Q: The target is Replication factor C C-terminal domain-containing protein, from Agaricomycotina.

Target sequence: MRVAAPNRVEMQTVMQHVSKRAGFDLPPEVADKIIDDSAGNLRKAILCLEALKMQPDLTNSSLAIAKPDWESYCHKVADLILSEQTPARVMEVRQKFYELLSHCIPPTVILKTVADRVVEKVDEQIKADVIHWAAIYETRMRIGSKKIYHLEAWVIKVMSIYKHFFYDMDLSGFD

Starting minibinder: NEEEEEEEEEKEEKEEEYEIFKEPVEEFFSDLLEEVEEKVTDEEKREEKIEELKEMRKMYLEDLKDNFLN

Here is the predicted structure of the unmutated complex.
Amino acid sequence: MRVAAPNRVEMQTVMQHVSKRAGFDLPPEVADKIIDDSAGNLRKAILCLEALKMQPDLTNSSLAIAKPDWESYCHKVADLILSEQTPARVMEVRQKFYELLSHCIPPTVILKTVADRVVEKVDEQIKADVIHWAAIYETRMRIGSKKIYHLEAWVIKVMSIYKHFFYDMDLSGFD
Amino acid sequence: NEEEEEEEEEKEEKEEEYEIFKEPVEEFFSDLLEEVEEKVTDEEKREEKIEELKEMRKMYLEDLKDNFLN
Repeated sequence: MRVAAPNRVEMQTVMQHVSKRAGFDLPPEVADKIIDDSAGNLRKAILCLEALKMQPDLTNSSLAIAKPDWESYCHKVADLILSEQTPARVMEVRQKFYELLSHCIPPTVILKTVADRVVEKVDEQIKADVIHWAAIYETRMRIGSKKIYHLEAWVIKVMSIYKHFFYDMDLSGFD
Repeated sequence: NEEEEEEEEEKEEKEEEYEIFKEPVEEFFSDLLEEVEEKVTDEEKREEKIEELKEMRKMYLEDLKDNFLN
């Protein structure tokens, strides 16, 4: 017996059905973006649809939190990354990424904005590494799946680069 | 067979993605473990934190592997 996940047409149909039952119009373009961002996971798509329903200006745009707000939010994520490099902070950043994604901010935009902010604040000696790994993970996000995990992996890599920079300074003082 | 070749190619790609993510995760936890061993002086507290970090690393890597290979 073959058990298949819903295809794009089936997901679009279900999402239109749910939006009609909830009493709001869902533009097909917005539904397509949610389907793409949900990577074929209907449950994630429905959760994203529910988050968009709670937005007061859903009917005015296909879209997301106001641009100044999301950019400030990304800058706060960058500040969190640089303030502490622990597993707890990684989980905190993960929650911030889920919030951005639920407001339909594209993952590549999130990565670029957070990376630009990190580059502004870090020592010159590590800027190139931060940018290098951002490019690697951006490329993998475009051709791979599991976009949230690519964002998180970049965060972890930045945290490791940052800790190594300070660790190397300590060791060089003790030859 | 085309199905076998496509399946094998997809598996190789997923394994390459996992390895790229595994390396920074292992580095991150190694740095944390080293810091705990150097800076936590209470032996019982140090051992507890070390075991906590090792368990977190195991769980994180297992979750990562499941999401990239399955």

A: All structures and binding effects here come from computer prediction, not laboratory measurement.

Q: The first step mutates the binder's phenylalanine 28 to isoleucine. Its ring, in the first helix, rests against the target's Gln85, Thr86, Pro87, Val90, Ile156 and Met159. What happens?

A: The variant ranks worse and cannot be placed reliably on the target. A smaller, branched side chain probably fails to fill this largely nonpolar pocket. Phe28 stays.

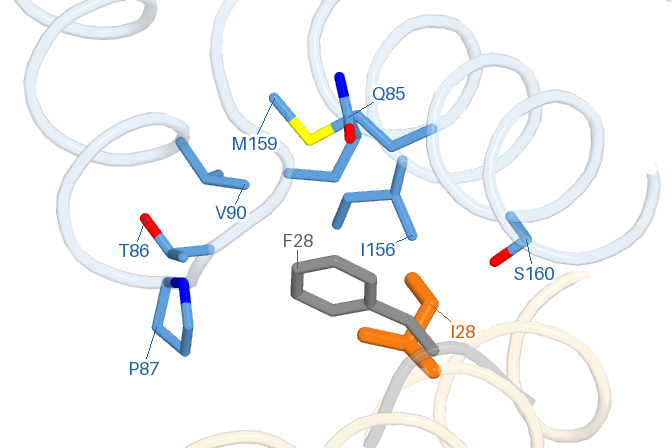
Phenylalanine 28 to isoleucine, overlaid on the earlier pose, with old side chain gray, new orange, and target residues including Pro87, Val90 and Ile156 blue. Only one of the repeated predictions is pictured each time, with dashes for its possible hydrogen bonds; a bond that most other predictions lack is treated as absent in the text.

Q: What about leucine 32 to tyrosine, a turn further along, where leucine lies against the target's Pro87?

A: It is a poorer predicted binder, with an uncertain pose. The bulkier ring may not fit there, so leucine remains.

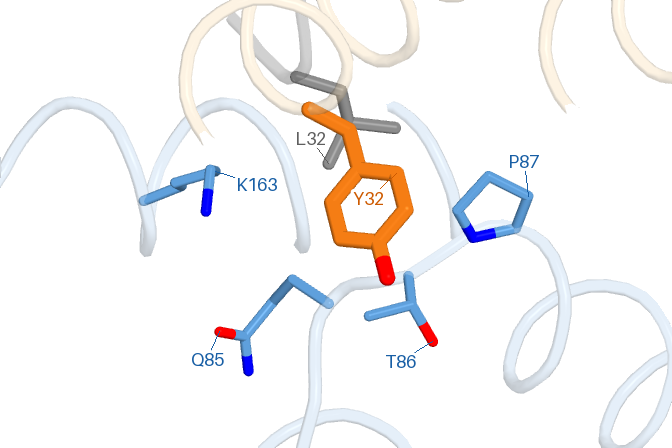
Leucine 32 to tyrosine, near target Pro87 and Lys163.

Q: And isoleucine 20 to phenylalanine? Isoleucine only grazes the target's Tyr137 and Arg140.

A: This is predicted to bind more tightly and becomes the best design so far. The ring settles against the target's Trp133, Tyr137 and Arg140, probably covering surface that isoleucine cannot reach.

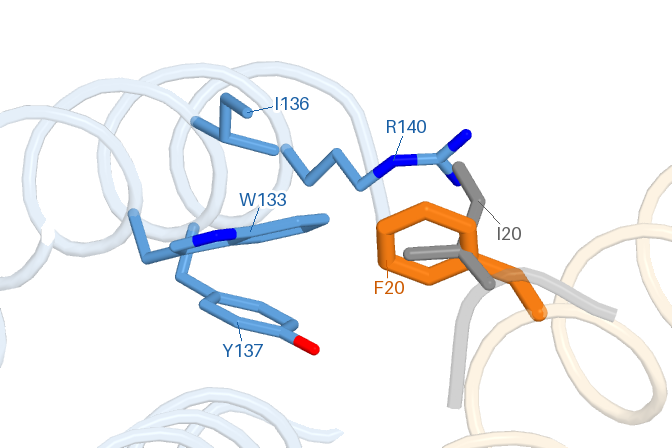
Isoleucine 20 to phenylalanine, near target Trp133, Tyr137 and Arg140.

Q: In the second helix, leucine 53 just brushes the target's Pro87. How does leucine 53 to alanine fare?

A: It underperforms in silico and is dropped. Alanine makes no lasting target contact. So faint a touch hardly explains the loss; leucine may also brace the binder's helices.

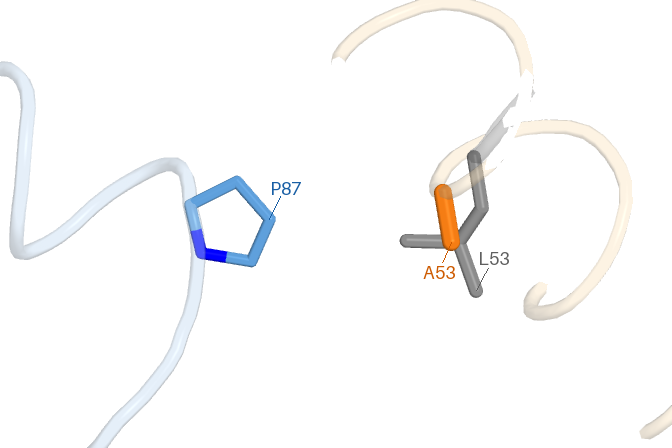
Leucine 53 to alanine, near target Pro87.

Q: Next is phenylalanine 21 to leucine. This ring meets the target's Tyr137, His150 and Ala153.

A: A predicted gain, and it is kept. Leucine sits against the target's Tyr149 and His150, while binder Glu17 gains a hydrogen bond to His150 and binder Pro24 reaches Ala153. Less bulk may let the helix seat better.

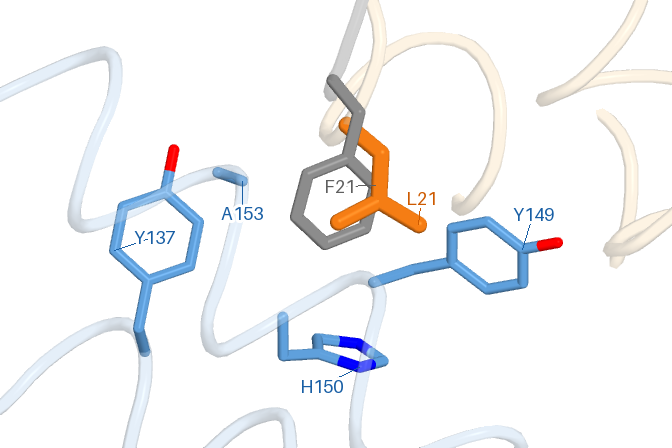
Phenylalanine 21 to leucine, near target Tyr137, Tyr149 and His150.

Q: Glutamate 35 forms a salt bridge with the target's Lys163. What does glutamate 35 to aspartate do?

A: It ranks about the same, so glutamate stays. Aspartate keeps the bridge, suggesting that either length of acid serves.

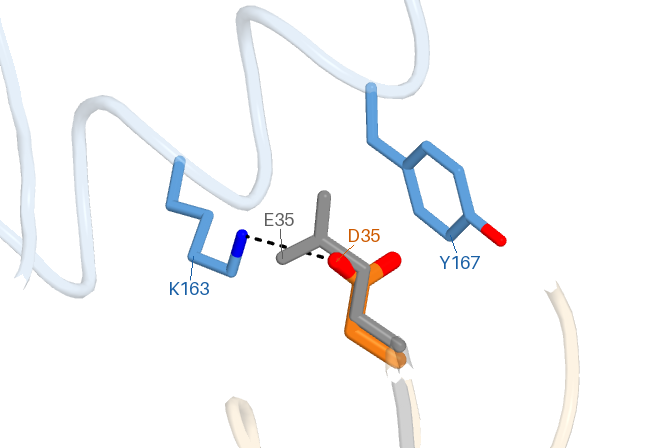
Glutamate 35 to aspartate, near target Lys163 and Tyr167.

Q: And valine 25 to isoleucine, where valine skims the target's Ile156?

A: Predicted binding is essentially unchanged, and valine stays. Isoleucine reaches Ile156 just as faintly, while binder Tyr60 loses its hydrogen bond to the target's Glu152 and its contact with Ile156.

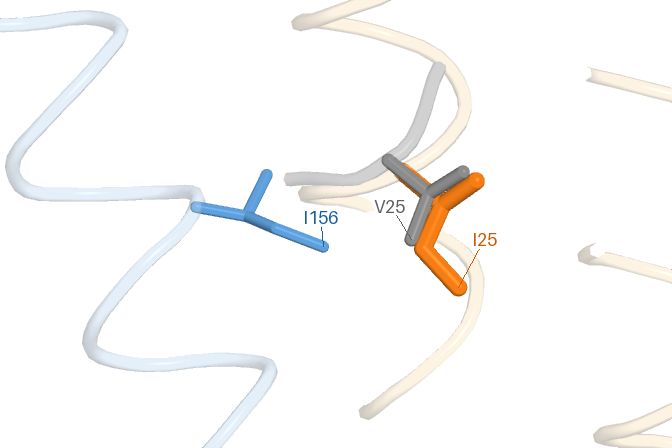
Valine 25 to isoleucine, near target Ile156.

Q: Now lysine 39 to arginine comes with tyrosine 60 to phenylalanine. Lysine grazes the target's Asp170; tyrosine hydrogen-bonds to Glu152 and leans on Ile156.

A: The pair outperforms the best design so far in silico, and both are carried forward. Arg39 lies against the target's Tyr167, and Phe60 against Val90 and Met91. That greasy patch may suit a ring without a hydroxyl, but neither mutation can be credited alone.

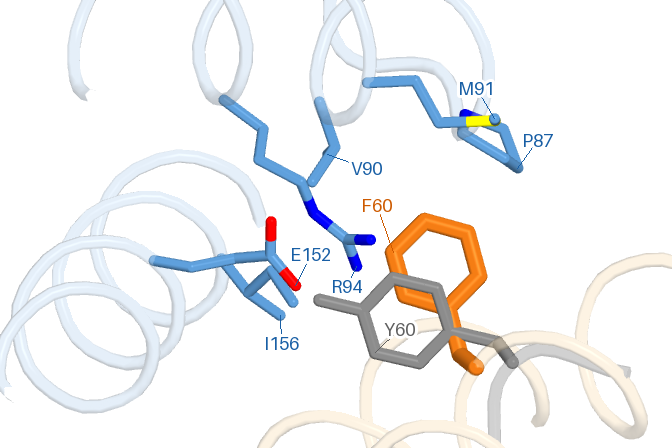
Tyrosine 60 to phenylalanine, near target Val90, Met91 and Glu152.

Q: What about threonine 41 to lysine, in the binder's loop, with no regular target contact?

A: The ranking holds level, and threonine stays. Lysine finds no partner either, which probably explains it.

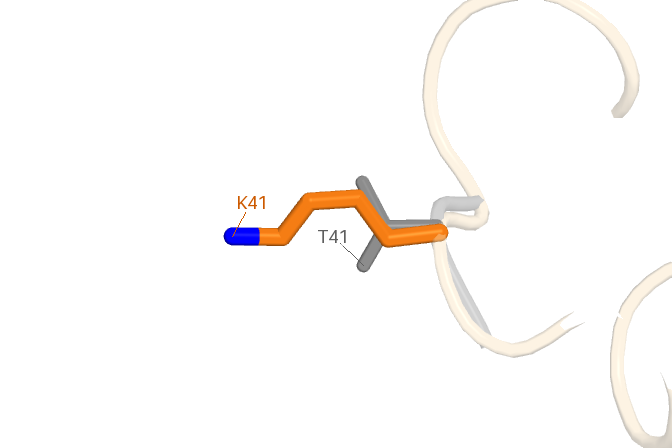
Threonine 41 to lysine, with no target residue near enough to draw.

Q: Aspartate 63 forms a salt bridge with the target's Arg94 and a hydrogen bond with Tyr149. How does aspartate 63 to glycine do?

A: It ranks about the same and is not adopted. Glycine keeps only a faint touch on Tyr149, so those polar bonds apparently add little, perhaps because water competes for them.

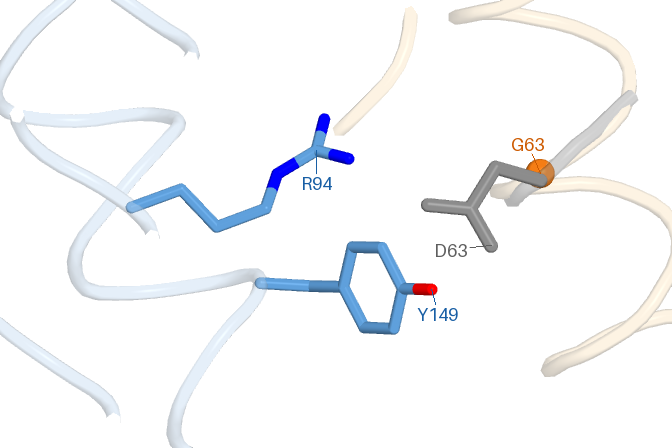
Aspartate 63 to glycine, near target Arg94 and Tyr149.

Q: The next step combines glutamate 2 to serine, valine 25 to isoleucine and methionine 56 to glutamine. Glu2 has no stable target contact, Val25 skims the target's Ile156, and Met56 rests on Pro87.

A: This is a better predicted binder, and all three are kept. Their own contacts hardly change, leaving the gain unexplained. Elsewhere, binder Glu17 replaces Glu16 as the salt-bridge partner of the target's Arg140, and binder Glu13 reaches Ile143. Ile25 alone makes no difference earlier, and the other two are not tested separately.

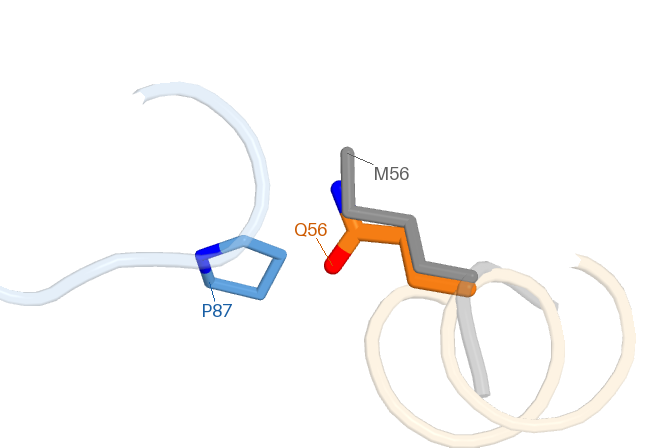
Methionine 56 to glutamine, near target Pro87.

Q: And glutamate 17 to aspartate with leucine 64 to alanine? Glutamate bonds to the target's Arg140 and His150 and touches Ile143; leucine lies on Tyr149.

A: The pair is predicted to bind much more weakly and is discarded. Asp17 retains only the Arg140 salt bridge, and Ala64 loses hold of the target. Both side chains may be too short, though their shares cannot be separated.

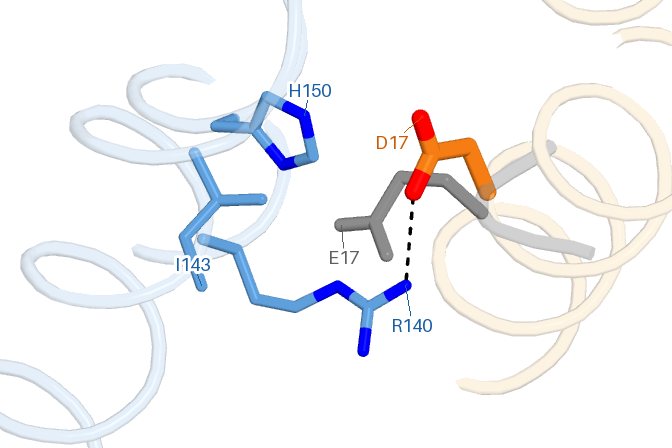
Glutamate 17 to aspartate, near target Arg140, Ile143 and His150.

Q: What about aspartate 63 to glutamine with asparagine 67 to tryptophan? Asp63 bonds to the target's Arg94 and Tyr149; Asn67 touches Tyr149 and makes a backbone hydrogen bond with Lys146.

A: It ranks far worse, so neither is kept. The binder adopts another pose, with Gln63 on the target's Pro87 and Trp67 on Pro87, Ala88 and Met91. Since glycine is tolerated at 63, tryptophan's bulk is a plausible cause, though unproven.

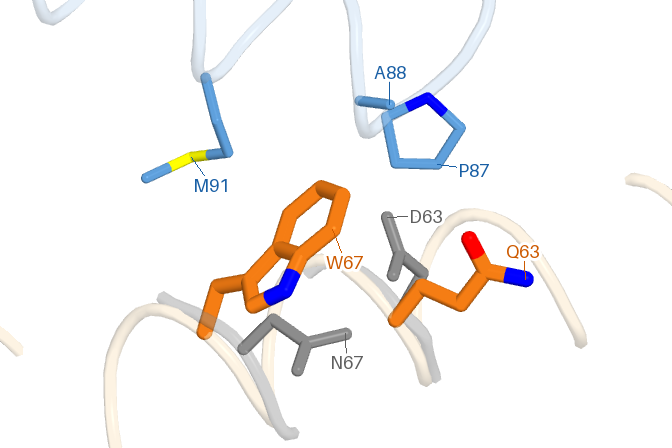
Asparagine 67 to tryptophan and aspartate 63 to glutamine, superimposed near target Pro87, Ala88 and Met91.

Q: Next come glutamate 13 to arginine, leucine 53 to valine and phenylalanine 60 to isoleucine. Glu13 touches the target's Ile143, Leu53 brushes Pro87, and Phe60 spans Pro87, Val90, Met91 and Glu152.

A: A predicted loss, and none is retained. Arg13 and Val53 have no consistent target contact, and Ile60 keeps only Met91. Thinner packing is a likely reason, but no single mutation can be blamed.

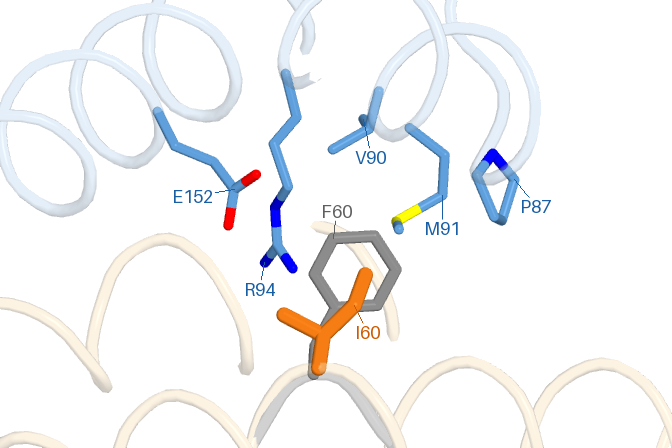
Phenylalanine 60 to isoleucine, near target Pro87, Val90 and Met91.

Q: How about phenylalanine 68 to glutamate? The ring covers the target's Gly144, Tyr149 and His150.

A: It underperforms in silico, so phenylalanine stays. Glutamate makes no lasting contact, and binder Glu17 loses its bridge to the target's Arg140. The ring probably pins down this end of the interface.

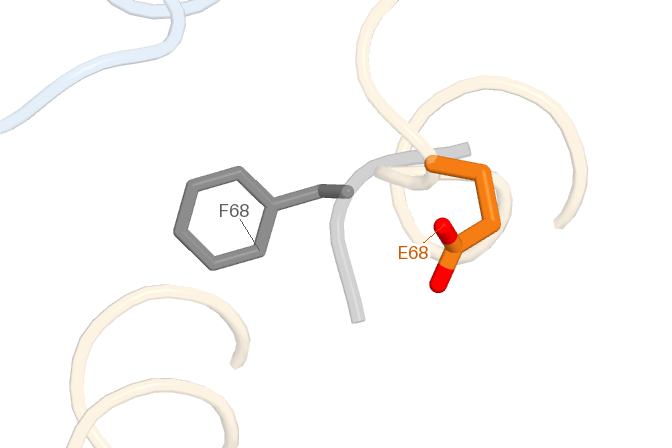
Phenylalanine 68 to glutamate, superimposed, with no target residue near enough to draw.

Q: And phenylalanine 60 to glutamate, on the target's Pro87, Val90, Met91 and Glu152?

A: This is a far poorer predicted binder and is set aside. The pose changes, with Glu60 pairing with the target's Lys163. Burying an acid among nonpolar residues and beside Glu152 is probably too costly.

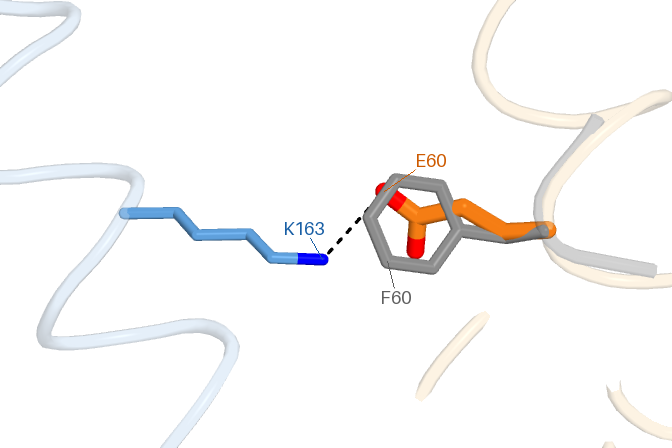
Phenylalanine 60 to glutamate, superimposed near target Lys163.

Q: What does phenylalanine 29 to methionine do, where the ring rests on the target's Pro87?

A: The ranking barely moves, and phenylalanine stays. Methionine also lies on Pro87, so either sizeable nonpolar side chain seems adequate.

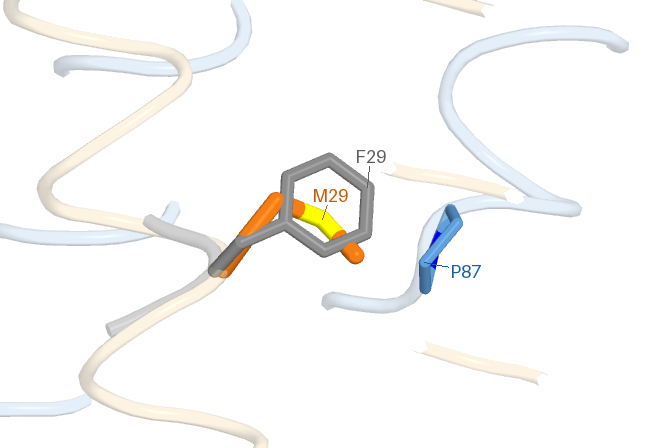
Phenylalanine 29 to methionine, near target Pro87.

Q: Which design is best overall?

A: The one carrying Ser2, Phe20, Leu21, Ile25, Arg39, Gln56 and Phe60. It ranks far better than the start, with a confidently predicted interface.

Final sequence: NSEEEEEEEEKEEKEEEYEFLKEPIEEFFSDLLEEVEERVTDEEKREEKIEELKEQRKMFLEDLKDNFLN

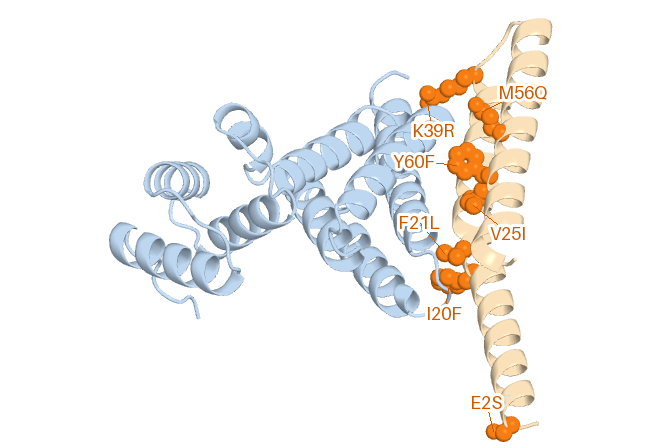
The final complex, target pale blue and binder pale orange, with side chains that differ from the start as orange spheres.

Q: What does this target want from a binder?

A: The predictions favor well-fitted nonpolar packing in two areas. Around the target's Pro87, Val90 and Met91, they favor aromatic rings at binder positions 28 and 60, supported by leucines at 32 and 53 and either phenylalanine or methionine at 29. Around the target's Tyr137, Tyr149 and His150, they favor phenylalanine at binder positions 20 and 68 and leucine at 21.

Binder Glu17, reaching the target's Arg140 and His150, and binder Leu64, on Tyr149, look worth keeping, although they are only tested together. Either acid at binder position 35 pairs with the target's Lys163, while positions 41 and 63 appear tolerant.

The predictions disfavor acids in place of the binder's rings at 60 and 68, smaller side chains at 28 and 53, tyrosine at 32 and, less certainly, tryptophan at 67.